# Side-chain swaps in a nanobody against a Rhodoferax DUF2283 protein

A tryptophan on a loop is the most distinctive residue of this site on the DUF2283 domain-containing protein from Rhodoferax sp. Beside it lie strands bearing a mix of charged and nonpolar side chains. Every structure and binding effect described here was computed, and none was measured.

Target sequence: MNIAYDKATDSLYIHLGDCASVASDEVTDGVVLDFDASGTLVGLDVQQAGQRVDVNNLAVQSNYAEQDDILHLRMSDKPITREVSRDWNTHIGYAADGTIVEIVLLDAKRMHRSRMVSGSHHA

Starting nanobody sequence: EVQLVESGGGLVQPGGSLRLSCAASGRTFSIYAMGWFRQAPGKGRELVASIFWLFGGTYYPDSVEGRFTISRDNAKRMVYLQMNSLRAEDTAVYYCAALVKFRGEPLRQYWGQGTQVTVSS

Predicted complex (target, then binder):
């Protein structure tokens, strides 16, 4: 996992995979998931990141539960005071000041994908 | 290990009501969220309600909003789905799902075995 902040565009990008992105899905305002041709999650983009994370003290901790395909990203030590989900697959916790504390993604490597890269090309 | 057991399914007339229950049991865990899914024959599994455990925030898709209500009993580790104004298209197997955290471990997802709801005239 590599993290890159681009000050000129105010974008925080979290690299999760090595393949090129060919598809994207905005799961909540300013949080975009990127997928490769096989449908595997390869990146996460936090847009207008200065409004959504503490870019001056940026630390992202990740935990991937392979057994259940759950990615847990923690971006702050602040208490969560509000939680939202657009659906079951995406859960986001916010601090009182509106910054993102955590993002939980279910089906993180299987989201919007087929089994083309891992040894299946038609199933 | 967590087990989820659904109950309360059955046959009901259109316009009727049912209340589903789901009990979570197992070793000591914290619940992060629970939800109800349904799957009609020949269709994919779809979320019909979810609830965050800490603050009780809920989500409903448009197809059931205003008709279904998810609620919880934290002490009993139970979640409920009150289904009102039932329609034929609500006929499905309903599954309980949970996101749980064991101390010192990542989040895990568990599913129940399902309970049948049939809405027929």
């Amino acid at each position: 996992m590599n993290i890159a902040y681009d000050k000129a565009t105010d974008s925080l990008y979290i690299h999760l995979g090595d393949c090129a992105s060919v598809a994207s899905d905005e799961v909540t305002d300013g949080v975009v998931l990127d997928f490769d041709a096989s449908g595997t999650l390869v990146g996460l983009d936090v847009q207008q990141a200065g409004q959504r994370v503490d870019v001056n003290n940026l630390a992202v901790q990740s935990n991937y539960a392979e057994q259940d395909d759950i990615l847990h990203l923690r971006m702050s030590d602040k208490p969560i005071t509000r939680e939202v989900s657009r659906d079951w697959n995406t859960h986001i916790g916010y601090a009182a000041d509106g910054t993102i504390v955590e993002i939980v993604l279910l089906d993180a490597k299987r989201m919007h994908r087929s089994r083309m890269v891992s040894g299946s090309h038609h199933a | 290990e967590v087990q989820l057991v659904e109950s309360g399914g059955g046959l009901v007339q259109p316009g009727g009501s049912l209340r589903l229950s789901c009990a979570a049991s197992g070793r000591t865990f914290s619940i992060y969220a629970m939800g109800w899914f349904r799957q009609a024959p020949g269709k994919g599994r779809e979320l019909v309600a979810s609830i965050f455990w800490l603050f009780g925030g809920t989500y409903y898709p448009d197809s059931v909003e205003g008709r279904f209500t998810i609620s919880r009993d934290n002490a009993k580790r139970m979640v409920y789905l009150q289904m009102n104004s039932l329609r034929a298209e609500d006929t499905a197997v309903y599954y309980c799902a949970a996101l749980v955290k064991f101390r010192g471990e990542p989040l895990r997802q568990y599913w129940g075995q399902g309970t049948q709801v049939t809405v027929s005239s």

Residues are numbered sequentially along each chain, without an antibody numbering scheme. In the starting model, the target's W88 was surrounded by the binder's A33, F37, L47, S50, A97, L99 and Q109. CDR2 lay along the target's T81 to R86, while CDR3 reached its A65, Q67 and D68. Each variant was made from the best design so far, called the template, and compared with it. All swaps were in the binder.

1. The first swap was L to D at position 54, in CDR2, where the leucine only grazed the target's E83. Predicted binding was essentially unchanged, and the template stayed. The aspartate made no lasting contact, so this position probably lay too far toward the edge for a negative charge near E83 to matter.

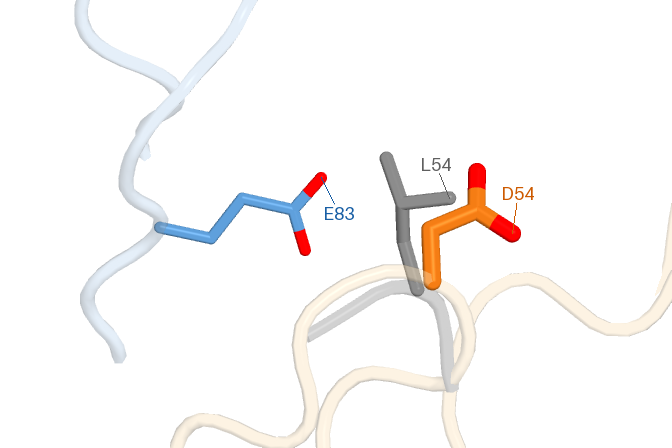
L to D at position 54 beside the target's E83, with the old side chain gray, the new one orange and target residues blue. Here and below, any dashes link polar atoms that lie close in one sampled model; the text counts only contacts that most of the models share.

2. In CDR1, G to L at position 35 replaced a glycine that brushed the target's W88. This variant was predicted to bind far worse and was dropped. It could not be placed reliably on the target. Glycine has no side chain, and a leucine may have filled space that the tryptophan needed.

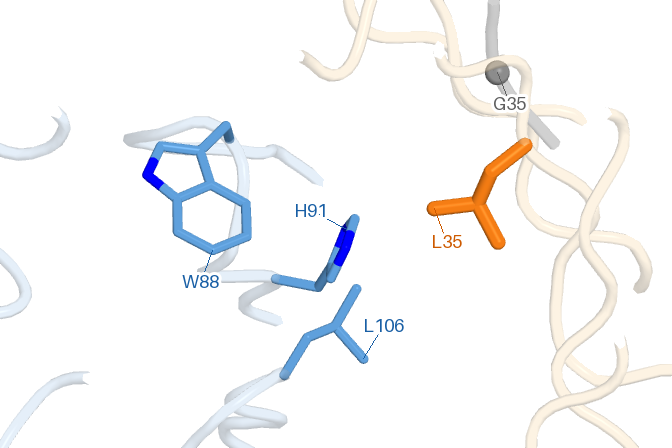
G to L at position 35, with the target's W88, H91 and L106.

3. F to S at position 55 removed a CDR2 ring that rested on the target's T81. The variant was level with the template by the score and was not adopted. The serine formed a hydrogen bond to the target's E83, which may have offset the lost packing.

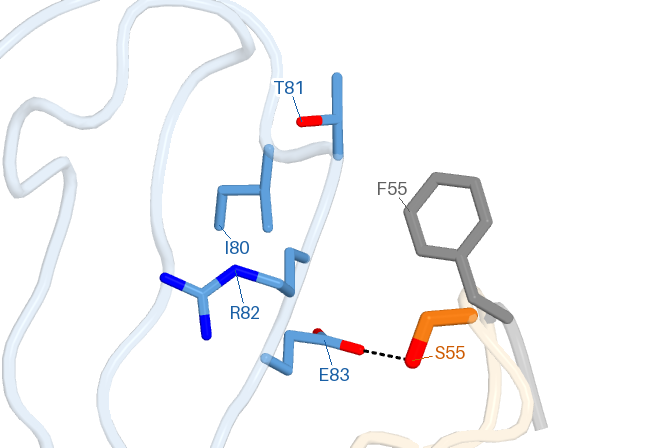
F to S at position 55, with the target's I80, T81, R82 and E83.

4. The CDR3 leucine that lay against the target's W88, H91 and L106 was exchanged next, L to F at position 99. The swap was expected to hurt, so the leucine stayed. No dependable binding arrangement emerged. Phenylalanine is also nonpolar, but its broad, rigid ring may have fitted poorly among these neighbors.

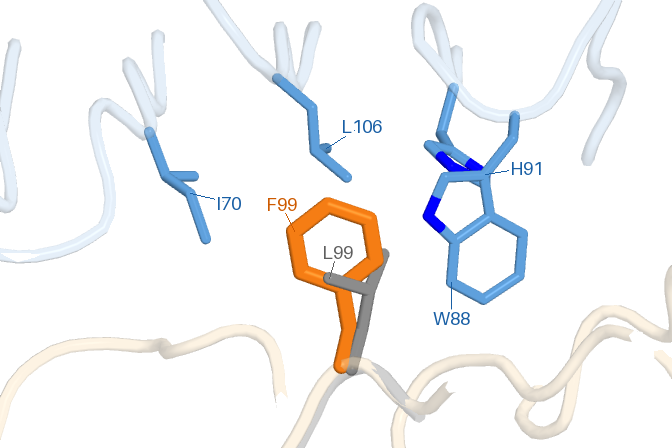
L to F at position 99, laid onto the earlier design's pose, with the target's I70, W88, H91 and L106.

5. L to N at position 107 altered a CDR3 residue that packed against the target's V104. The result was inferior by the score and was set aside. Its placement was uncertain, but a polar amide would plausibly be a poor partner for a valine, which offers no side-chain hydrogen bonds.

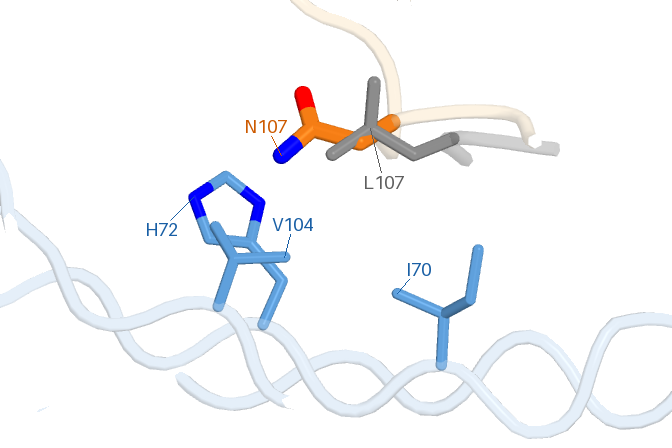
L to N at position 107, with the target's I70, H72 and V104.

6. Two CDR2 swaps came together, F to L at position 52 and L to N at position 54. The phenylalanine had covered the target's E83, V84, S85 and H91, while the leucine had grazed E83. The pair was predicted to bind better and became the template. Both new residues touched the same partners as before, so the contacts did not explain the gain, and neither swap could be credited alone.

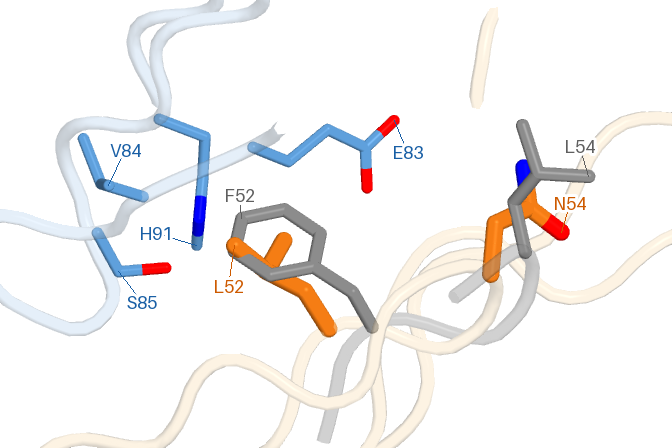
F to L at position 52 and L to N at position 54, with the target's E83, V84, S85 and H91.

7. This variant combined A to Y at position 98 with L to I at position 99, both in CDR3. The alanine had lightly touched the target's W88, and the leucine had packed against W88 and L106. Predicted binding was worse, and both swaps were discarded. The isoleucine kept the leucine's partners, but the tyrosine found none, and the binder's Q109 lost its hydrogen bond to W88. Either the added bulk or the altered branching could have shifted the loop.

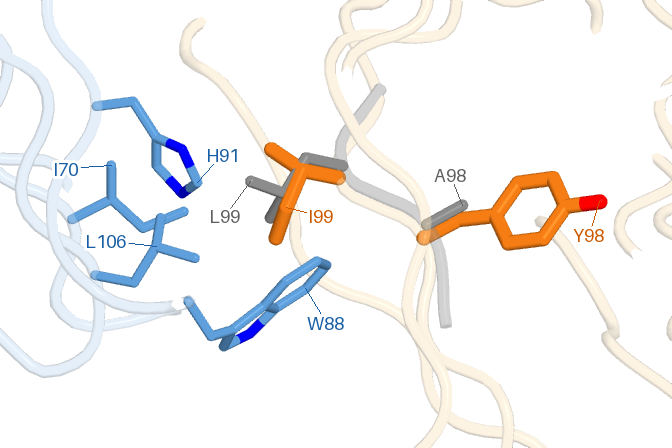
A to Y at position 98 and L to I at position 99, with the target's I70, W88, H91 and L106.

8. Y to Q at position 32 replaced a CDR1 tyrosine that lay on the target's H91 and V104 and hydrogen-bonded to its E102. By the score, the variant was inferior, and the tyrosine was retained. The glutamine held no steady contact, and the binder's F55 lost its packing against the target's R82. Although glutamine can form hydrogen bonds, it apparently could not substitute for the ring's flat surface and reach.

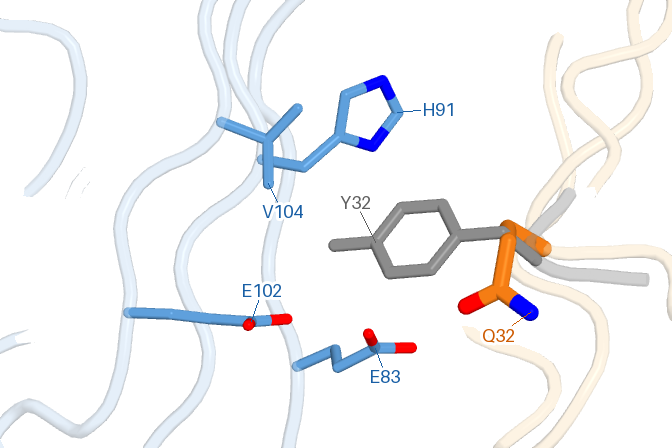
Y to Q at position 32, with the target's E83, H91, E102 and V104.

9. Y to F at position 59, in CDR2, was paired with A to D at position 98. The tyrosine had rested on the target's R86 and D87, and the alanine had brushed W88. Together the swaps were expected to hurt, and neither was kept. Both positions retained their contacts, although the binder's L52 slipped off the target's S85. An acid beside the nonpolar surroundings of W88 may have been costly, but its effect could not be separated from removal of the hydroxyl.

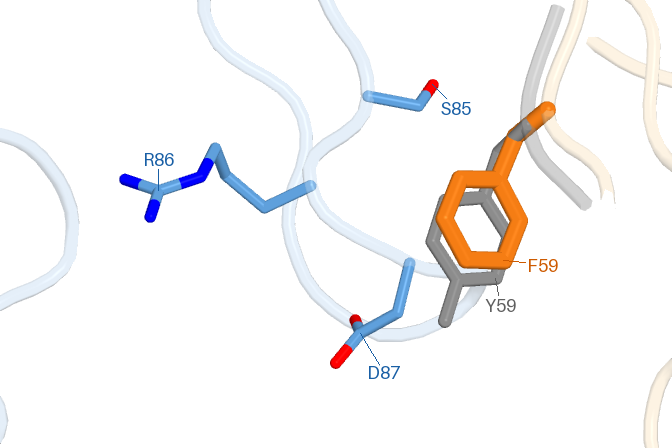
Y to F at position 59, with the target's S85, R86 and D87.

10. Two rings were exchanged at once, Y to M at position 32 and F to K at position 55. The tyrosine had engaged the target's H91, V104 and E102, and the phenylalanine by then spanned its I80, T81, R82 and E83. The variant was far inferior by the score and was rejected. The methionine merely skimmed E102, and the lysine T81. Elsewhere, the binder's L107 left the target's V104, and its R108 lost a salt bridge to the target's D68. The whole interface seemed to loosen, though the blame could not be divided between the swaps.

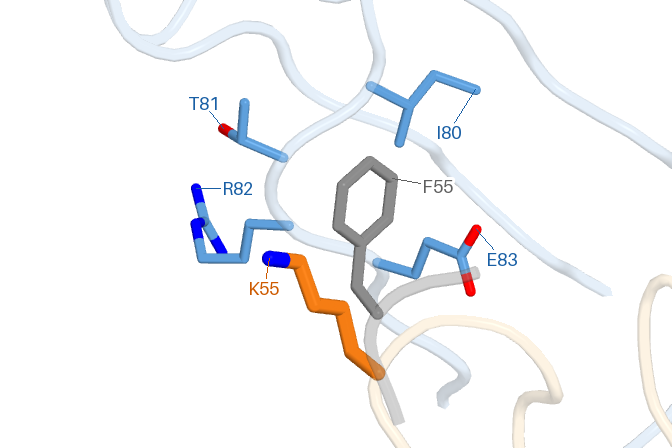
F to K at position 55, with the target's I80, T81, R82 and E83.

11. A to P at position 98 changed, on its own, the alanine that lightly touched the target's W88. Binding was predicted to be much worse, so the template stood. The model found no trustworthy pose. Proline restricts the backbone and lacks an amide hydrogen, so it may have distorted the base of CDR3, between the binder's A97 and L99, which both packed on W88.

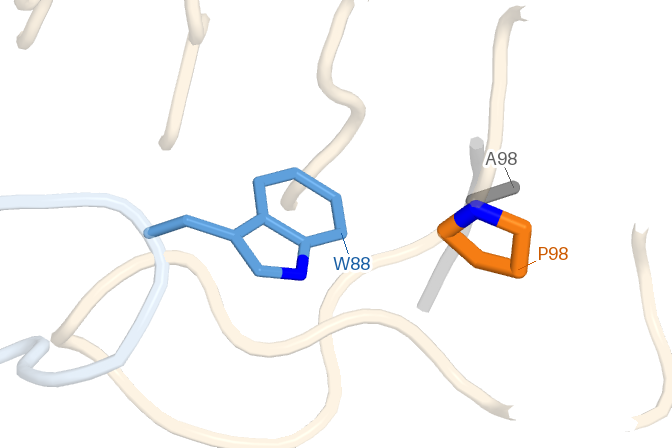
A to P at position 98, laid onto the earlier design's pose, with the target's W88.

12. In CDR3, R to K at position 108 replaced an arginine that leaned on the target's Q67 and formed a salt bridge with D68. The swap was expected to hurt and was not carried forward. The lysine only grazed the target's D68 and I70, and the binder's Q109 lost its backbone hydrogen bond to D68. Positive charge alone was apparently insufficient, perhaps because arginine reaches farther and offers more hydrogen-bond donors.

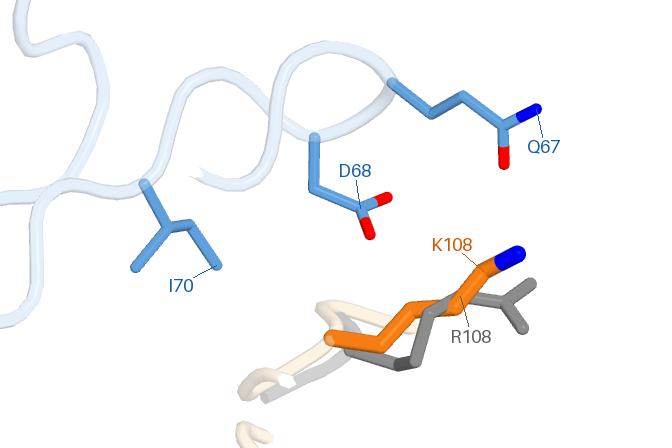
R to K at position 108, with the target's Q67, D68 and I70.

13. The same arginine, with its contacts to the target's Q67 and D68, was the site of R to Y at position 108. This variant was predicted to bind far worse and was dropped. Its position on the target was unresolved. Tyrosine offered neither arginine's shape nor its charge, which may explain why it cost more than lysine.

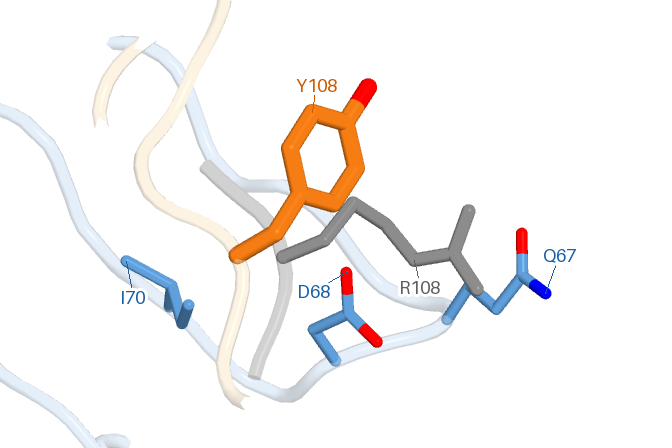
R to Y at position 108, with the target's Q67, D68 and I70.

14. Y to L at position 59 removed the ring that lay against the target's R86 and D87. The variant was superior by the score and took over as the template. The leucine packed only on D87, and the binder's L52 again lost the target's S85. These reduced contacts did not account for the gain, but they suggested that a ring was unnecessary here.

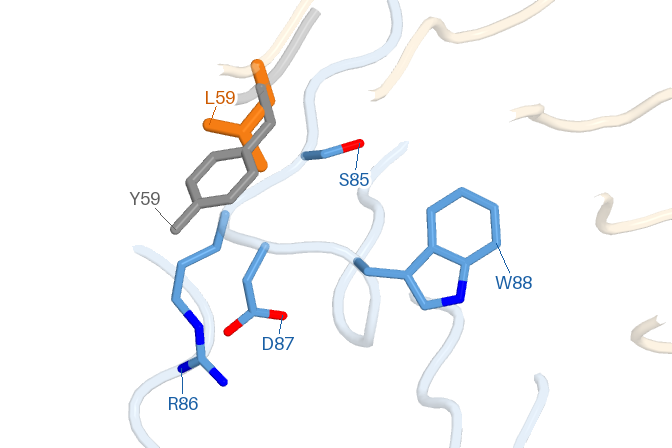
Y to L at position 59, with the target's S85, R86, D87 and W88.

15. G to S at position 57 added a side chain to a CDR2 residue with no steady target contact. The swap was expected to help, and the variant became the template. The serine hydrogen-bonded to the backbone of the target's E83. A small polar residue probably suited this spot because it could reach the strand's backbone without crowding it.

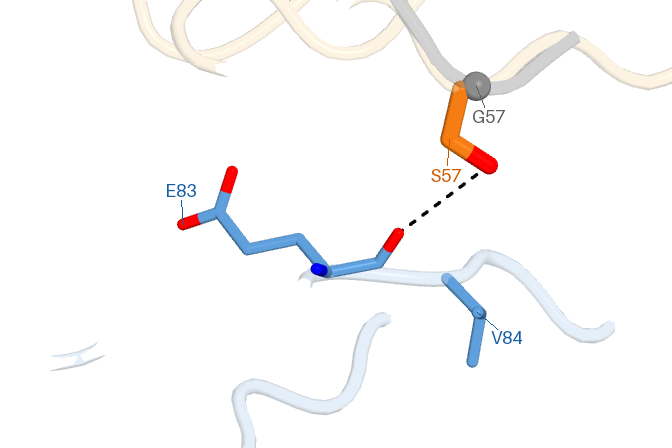
G to S at position 57, with the target's E83 and V84.

16. In CDR1, A to V at position 33 enlarged a residue that packed against the target's W88. Predicted binding was about the same, so the alanine stayed. The valine touched both W88 and H91, and the binder's L59 gained the target's S85, but its L99 lost W88. The extra bulk seemed to trade one contact for another.

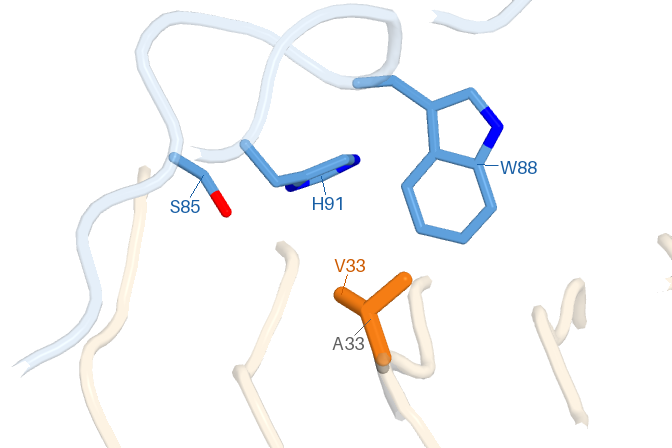
A to V at position 33, with the target's S85, W88 and H91.

17. A to M at position 97 accompanied Q to R at position 109, both in CDR3. The alanine had packed on the target's W88, while the glutamine had hydrogen-bonded to W88 and made a backbone hydrogen bond to D68. The variant was far inferior by the score and was discarded. The methionine still touched W88, and the arginine kept the backbone bond, packed on D68 and gained a salt bridge to the target's D107. However, the hydrogen bond to W88 vanished, as did packing by the binder's A33 against it. Either longer side chain may have disturbed the fit around the tryptophan, outweighing the new charge pair.

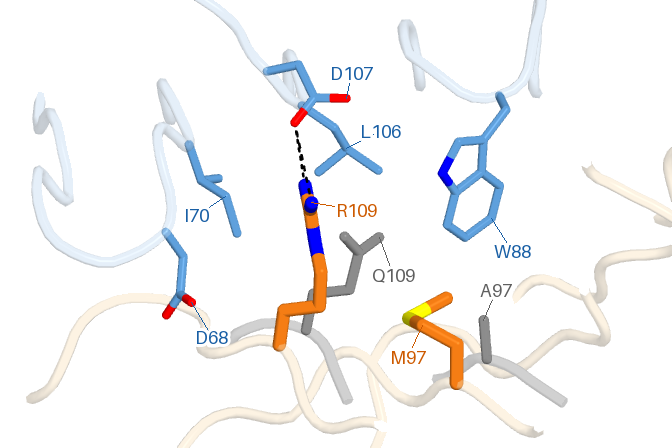
A to M at position 97 and Q to R at position 109, with the target's D68, I70, W88, L106 and D107.

The best design overall was variant 15, which carried F to L at position 52, L to N at position 54, G to S at position 57 and Y to L at position 59. It was predicted to bind far better than the starting nanobody, and its interface was modelled with confidence.

Final nanobody sequence: EVQLVESGGGLVQPGGSLRLSCAASGRTFSIYAMGWFRQAPGKGRELVASILWNFGSTLYPDSVEGRFTISRDNAKRMVYLQMNSLRAEDTAVYYCAALVKFRGEPLRQYWGQGTQVTVSS

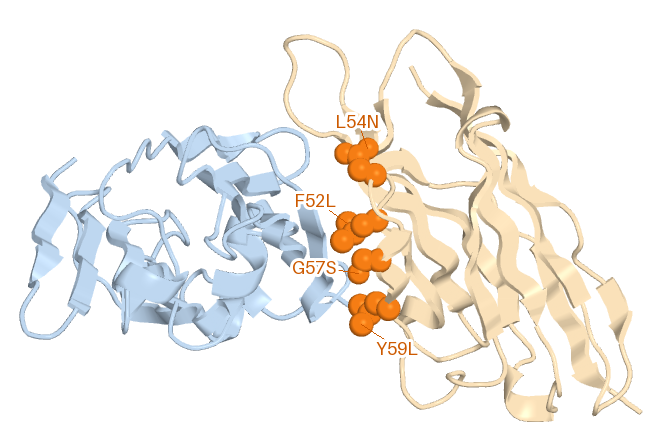
The whole final complex, with the target pale blue, the binder pale orange and side chains that differ from the start as orange spheres.

For this target, the predictions favored a close fit around its W88. The binder supplied this with small residues at positions 33, 35, 50 and 97, nonpolar F37, L47 and L99, and a hydrogen bond from Q109. They also favored a binder tyrosine at 32 against the target's H91, a leucine at 107 against its I70 and V104, and specifically an arginine at 108 for its D68.

Along the target's I80 to D87, the favored CDR2 had leucines at 52 and 59 and a serine at 57 to bond with the backbone of E83, while positions 54 and 55 tolerated polar residues. The predictions argued against bulk at binder position 35, proline at 98, a ring at 99, an amide at 107, and pursuing a new salt bridge at the expense of the fit around the target's W88.